Tuning a minibinder against glutathione transferase

A tyrosine sits on a loop of the target, glutathione transferase, offering a ring to pack against and a hydroxyl for hydrogen bonds. The site around it mixes hydrophobic side chains with lysines and arginines, and the binder is a helical protein of 73 residues.

Target sequence: MKLYEMASAPNPRRVRMFLAEKGLLDKVERIEIDLAKGENLSDDFSSKNPMKKVPVLELDDGSCISETTAICRYFEEQYPDSPSLLGDNANEKAIIEQWTRWIDFYLFTPIGMGFQHTSGYFKDRMNPIKEWGEDSIKAAIKFLDFLEQHLKDNEFIAYGRFTAADINAFCSVDFGKVVKLRVDDSRPHLKAWYEKIQARPSASV

Starting binder: GYKELALEYAKRMDGLPPLKKAFLDYVEEYARDVGSGEEDEEKLEEALPLIVYFFSYMLSEEDEEEYRRRERQ

The two are predicted to dock like this:
């Protein structure tokens, strides 16, 4: 199988961390797509994902799966003997999915909207709406404050163990750097959790 | 440092001139914030790969047309 990625990009990192934690990194050949050169715009790459984004998993039959959660679900189901990260029963699976969606909608997306709409650097390629960007940053801050309170009483995001929710939260919290929302002593429980995840071997793959 | 890293990324953008300009304008403004003491040089260097990733998905129609034109040559 082939994993099309950019090693420095936040979303491919979610898949690499997931595979590393399951001991499945050797199941994929990693193929670098240079987004700065526009390699995602090629007809060849666009045929694999019409959204023109990384990561993309290409199966041995040539079929392609995009979206990090979809790729991770494929590996969870295909390798049931590997350590479970998406839950062992209906309740666990639902709660981990709920956290994944919360993080994507209320943290990752608002960070991106904040950067797009509050910076002056995209006015030649979009219609920036400054108030929308400011509200998006406030929404991201509100979710970081929610995570801080949650992690006072919880060692991990979803359960008393490491799951895909921790991977998704870790990569999304780190993405806050683009809007200068950094992990620091103002949120000490978030910081302690972040450092614990950062210390895992999978965080550096 | 961050200046050398930014120039390496900008060189990769040579085939997408409008993207390259937007990225360099961002880096130039951030460099003024570093020079005034408002921002940390090390923090910019750490964030730069994520910033490049984000810029690379903010392509204009002109960027895409330029890419398509070069692919046809």
């Amino acid at each position: 199988m082939k994993l099309y990625e950019m090693a420095s990009a936040p979303n491919p990192r979610r898949v690499r961390m997931f595979l590393a934690e399951k001991g499945l990194l050797d199941k994929v050949e990693r193929i670098e797509i240079d987004l700065a050169k526009g390699e995602n715009l090629s007809d060849d790459f666009s045929s694999k994902n019409p959204m023109k984004k990384v990561p993309v998993l290409e199966l041995d039959d040539g079929s392609c799966i995009s979206e990090t959660t979809a790729i991770c679900r494929y590996f969870e189901e295909q390798y049931p003997d590997s350590p479970s990260l998406l839950g062992d029963n209906a309740n666990e699976k639902a709660i981990i999915e709920q956290w994944t969606r919360w993080i994507d909608f209320y943290l990752f997306t608002p960070i991106g909207m904040g950067f797009q709409h509050t910076s002056g650097y995209f006015k030649d390629r979009m219609n920036p709406i400054k108030e929308w960007g400011e509200d998006s940053i406030k929404a991201a801050i509100k979710f970081l404050d929610f995570l801080e309170q949650h992690l006072k009483d919880n060692e991990f995001i979803a359960y008393g163990r490491f799951t895909a929710a921790d991977i998704n939260a870790f990569c999304s919290v780190d993405f806050g750097k683009v809007v200068k929302l950094r992990v620091d002593d103002s949120r000490p429980h978030l910081k302690a959790w972040y450092e614990k995840i950062q210390a895992r071997p999978s965080a550096s793959v | 440092g961050y200046k050398e890293l930014a120039l390496e990324y900008a060189k990769r953008m040579d085939g997408l001139p409008p993207l390259k300009k937007a990225f360099l304008d961002y880096v130039e403004e951030y460099a003024r914030d570093v020079g005034s003491g408002e921002e940390d040089e090390e923090k910019l260097e750490e964030a730069l790969p994520l910033i490049v990733y984000f810029f690379s998905y903010m392509l204009s129609e002109e960027d895409e047309e330029e890419y398509r034109r070069r692919e046809r040559q």

Each mutant is compared with the parent sequence, meaning the best design so far. All structures and outcomes here are computed predictions about the interface, not measurements.

1. How does D25I alter the way the binder recognises the target? Predicted recognition worsens sharply. The binder's Asp25, in helix 2, rests against the target's Tyr121. With isoleucine there, the binder cannot be placed reliably, so no new contacts explain the loss.

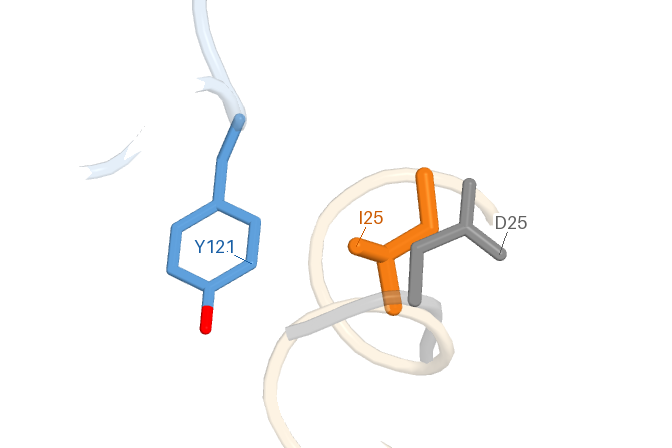
D25I beside the target's Tyr121, with the old side chain gray, the new one orange and the target blue. Only one of the repeated predictions is pictured each time, with dashes for its possible hydrogen bonds; the text goes by what most predictions agree on, which may be fewer bonds.

2. Is E39D a gain, a loss or a wash? A predicted wash. The shorter acid in helix 3 gives up a salt bridge to the target's Lys180. A new bridge from the binder's Glu46 to the target's Arg182 may compensate.

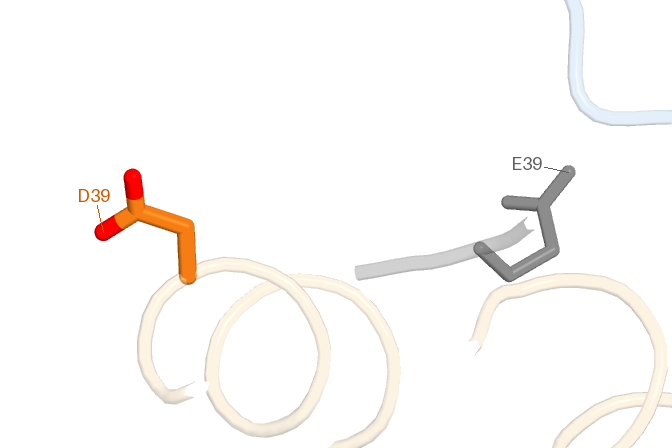
E39D, with the old binder laid onto the new pose and no target residue near enough to draw.

3. Would the Y57E mutant bind more weakly than the parent sequence, or more strongly? More strongly, by prediction, and the mutation is kept. In helix 3, Tyr57 lies against the target's Leu35 and Lys53 and hydrogen-bonds to its Val54 backbone. Glutamate trades these contacts for a salt bridge with Lys53, suggesting that this lysine prefers a charged partner.

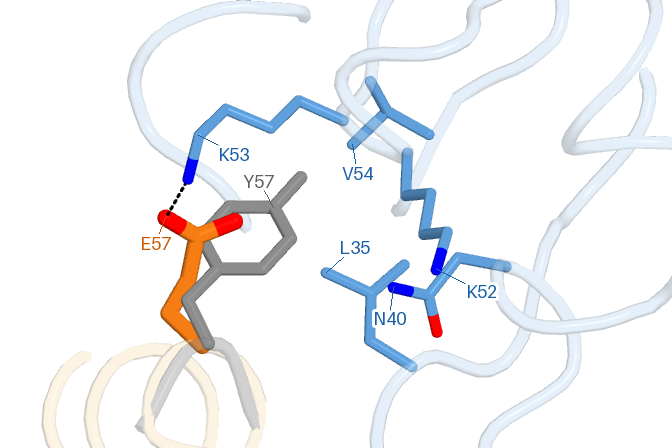
Y57E with the target's Leu35, Lys53 and Val54.

4. Could V52I boost affinity for the target? No, it is expected to reduce binding. Val52 in helix 3 only grazes the target's Ala36, whereas isoleucine settles against it. The extra bulk may shift the binder, whose Pro18 loses a backbone hydrogen bond to the target's Arg125.

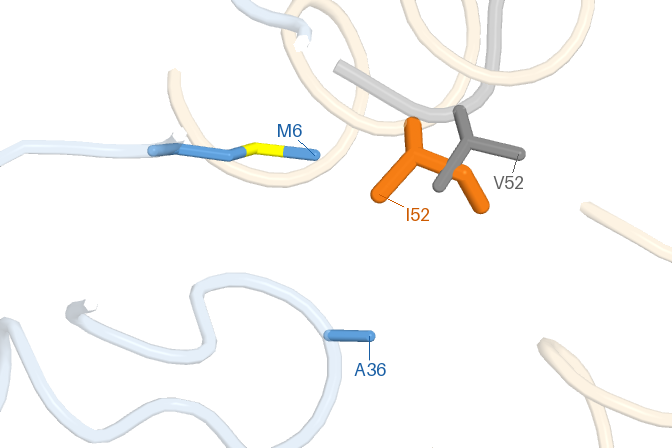
V52I with the target's Met6 and Ala36.

5. What does E46Y+E64V do to recognition? It becomes far worse in the prediction, with no dependable placement of the binder. Glu46 in helix 3 and Glu64 in helix 4 form salt bridges with the target's Lys177 and Lys52, respectively. Removing both charges plausibly hurts, but neither mutation can be blamed alone.

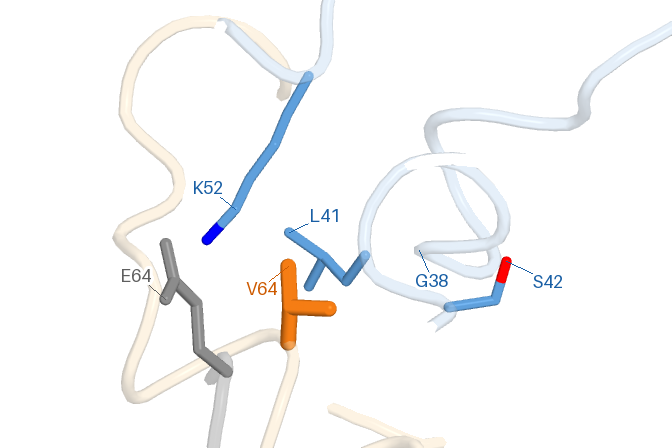
E64V laid onto the earlier design's pose, near the target's Leu41 and Lys52.

6. A quick check on L50V: gain, loss or wash? A computed loss. Valine keeps this helix 3 position against the target's Phe175 and Lys177 and adds Val178, but the binder's Glu46 loses its salt bridge to Lys177. A shorter side chain may seat the helix less well.

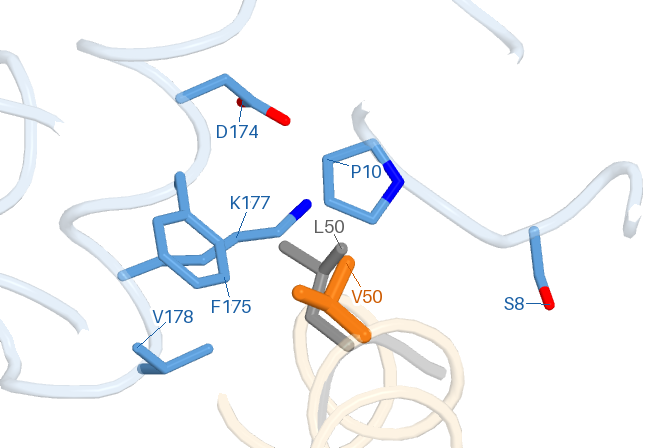
L50V with the target's Phe175, Lys177 and Val178.

7. Would P18E+E64N weaken binding or strengthen it? It is predicted to weaken it greatly. In helix 2, Pro18's backbone hydrogen bond to the target's Arg125 disappears, and the new glutamate sits near the target's like-charged Asp124. The binder's Asn64 still touches the target's Leu41 but has no salt bridge to Lys52. Either change could be responsible.

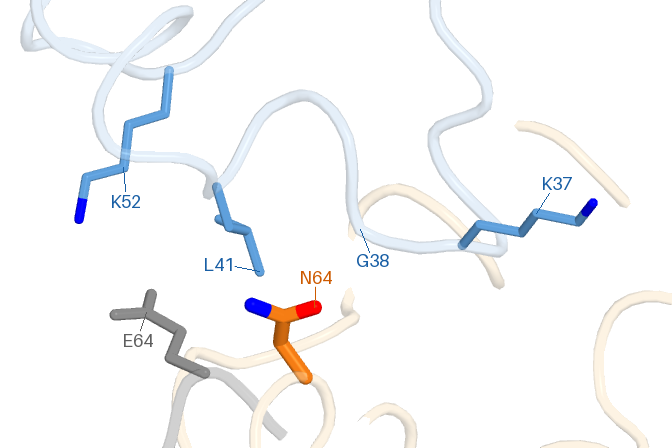
E64N with the target's Leu41 and Lys52.

8. Could F54A tighten the binder's hold? Yes, modelled binding improves, and the mutation is carried forward. Phe54 in helix 3 contacts the target's Gly112, Phe115, Gln116, Phe175 and Val178, while alanine keeps only the phenylalanines. Removing the ring may let the binder settle differently, since its Ala22 now meets the target's Tyr121 and Phe122.

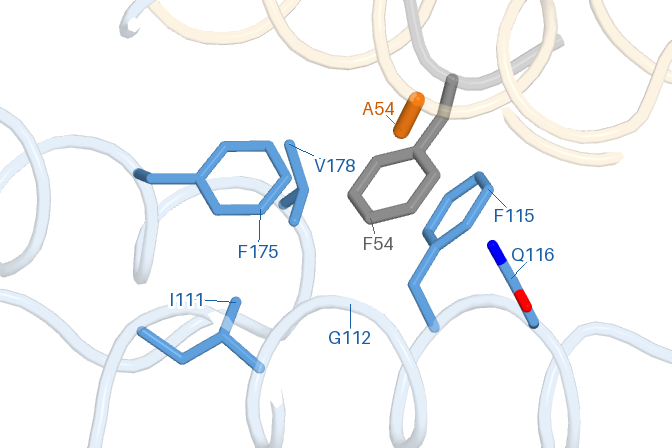
F54A with the target's Gly112, Phe115, Gln116, Phe175 and Val178.

9. How does K43F change recognition? Predicted recognition improves, and the mutation joins the parent sequence. Lys43 in helix 3 lies against the target's Arg182 and hydrogen-bonds to it through the binder's backbone. Phenylalanine spreads across the target's Lys177, Lys180 and Arg182. It probably helps by covering their hydrocarbon stems while removing a positive charge from a positive patch.

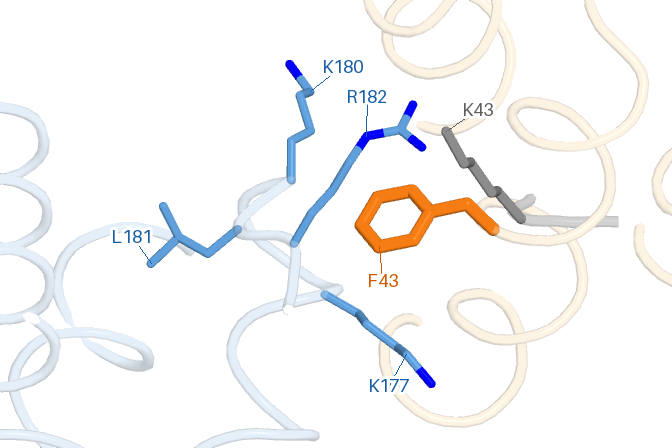
K43F with the target's Lys177, Lys180 and Arg182.

10. Does Y30E come out as a gain, a loss or a wash? A wash, as computed. Tyr30 in helix 2 hydrogen-bonds to the backbone of the target's Lys177 and leans on Lys180. Glutamate makes a salt bridge with Lys180 instead, apparently an even trade, so tyrosine stays.

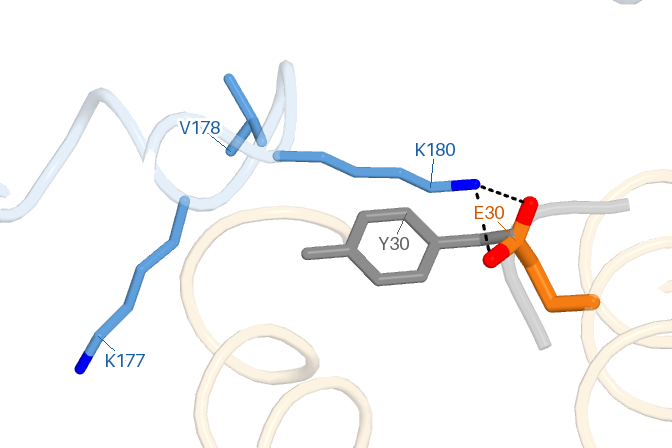
Y30E with the target's Lys177, Val178 and Lys180.

11. Would the L50I mutant bind more weakly or more strongly? Probably neither, as predicted binding is roughly equal. Both side chains touch the target's Asp174, Phe175 and Lys177. Given the loss with valine, size seems to matter more than branching here. Leucine stays.

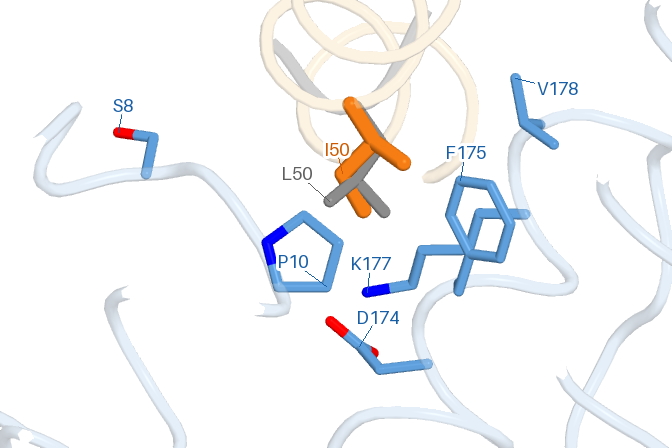
L50I with the target's Asp174, Phe175 and Lys177.

12. Could F55W raise affinity? No, modelled binding falls. Phe55 in helix 3 sits against the target's Phe115 and Ser119, whereas tryptophan meets Tyr121 and Phe122. The larger ring may displace helix 2, where the binder's Tyr26 loses its hydrogen bond to the target's Val178 backbone.

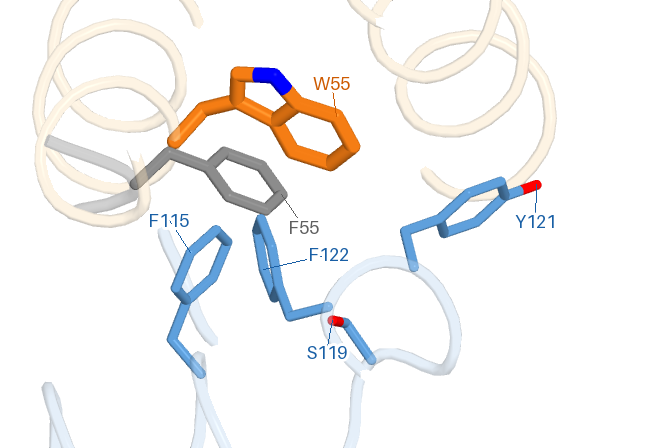
F55W with the target's Phe115, Ser119, Tyr121 and Phe122.

13. How does Y67Q affect recognition? Predicted recognition is essentially unchanged, and tyrosine stays. Tyr67 in helix 4 covers the target's Gly38, Glu39, Leu41 and Ser42, while glutamine merely brushes Ala36 and Lys37. New packing of the binder's Tyr53 against the target's Met6 and Leu35 may offset the difference.

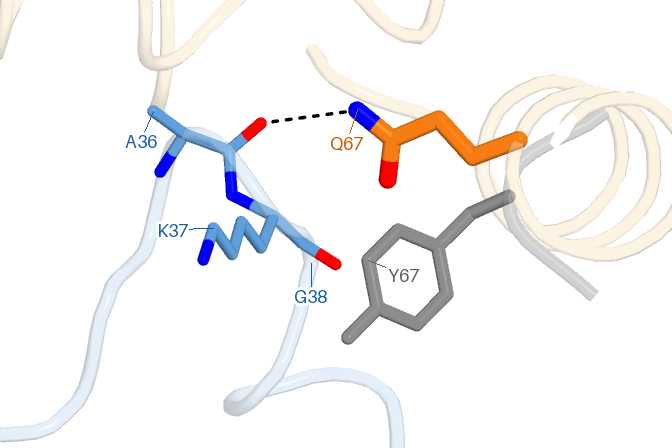
Y67Q, with the old binder laid onto the new pose, near the target's Ala36, Lys37 and Gly38.

14. Gain, loss or wash for L16F+S60D? A predicted gain, and both loop mutations are kept. The binder's Leu16 hardly reaches the target, but phenylalanine rests on the target's Lys37 and Gly38. Aspartate turns the hydrogen bond between the binder's Ser60 and the target's Arg125 into a salt bridge. Fuller packing, charge pairing or both could account for the gain.

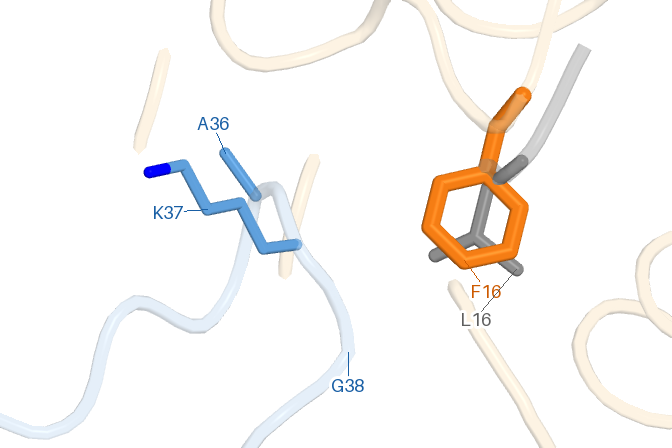
L16F with the target's Ala36, Lys37 and Gly38.

15. Could Y26F boost binding? No, it is expected to stay level, and tyrosine remains. The ring in helix 2 still contacts the target's Phe115 and Ser119, but the hydrogen bond to its Val178 backbone is gone. That bond may add little, or a new salt bridge from the binder's Glu62 to the target's Arg125 may compensate.

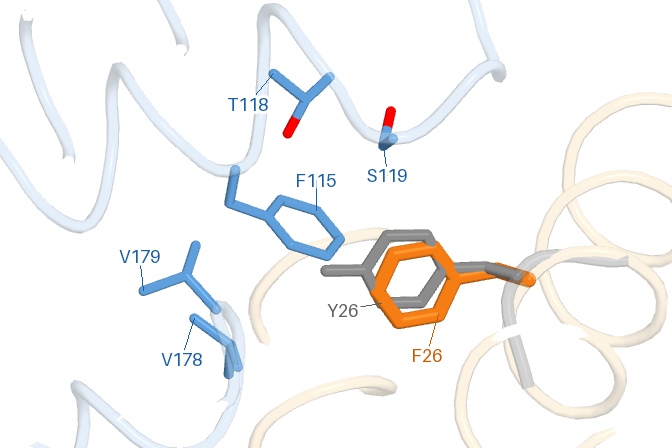
Y26F with the target's Phe115, Ser119 and Val178.

The best design carries L16F+K43F+F54A+Y57E+S60D. It is predicted to be far better than the start, and its interface is modelled with confidence.

Final binder: GYKELALEYAKRMDGFPPLKKAFLDYVEEYARDVGSGEEDEEFLEEALPLIVYAFSEMLDEEDEEEYRRRERQ

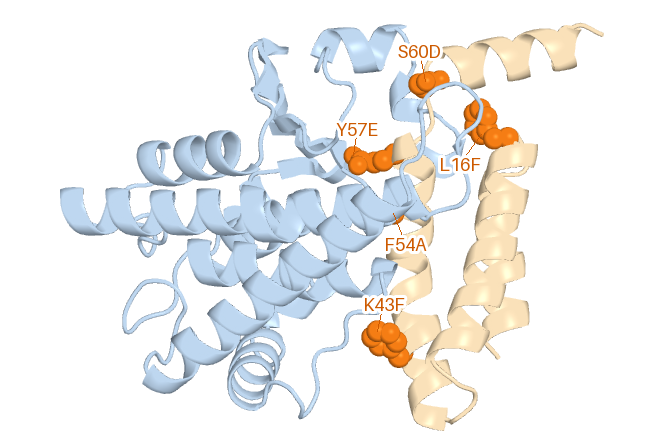
The whole final complex, with the target pale blue, the binder pale orange and the mutated side chains as orange spheres.

What does this target want from a binder? The predictions favor a hydrophobic face on helix 3, where Leu50, Tyr53, Ala54 and Phe55 meet the surface around the target's Phe115 and Phe175. Fit appears to matter more than bulk: binder position 50 suits leucine or isoleucine, and position 54 does better with alanine than phenylalanine.

Around that face, they favor partners for the target's positive residues: an acid at binder position 57 for Lys53, and an aromatic ring at 43 for Lys177, Lys180 and Arg182. A ring at 16 and an acid at 60, facing the target's Lys37 and Arg125 respectively, are supported only as a pair.

The predictions argue against isoleucine at binder position 25, shrinking position 50, and enlarging 52 or 55. They also suggest caution about removing acids that pair with the target's lysines or placing one beside its Asp124, though the losses behind that caution all come from double mutants.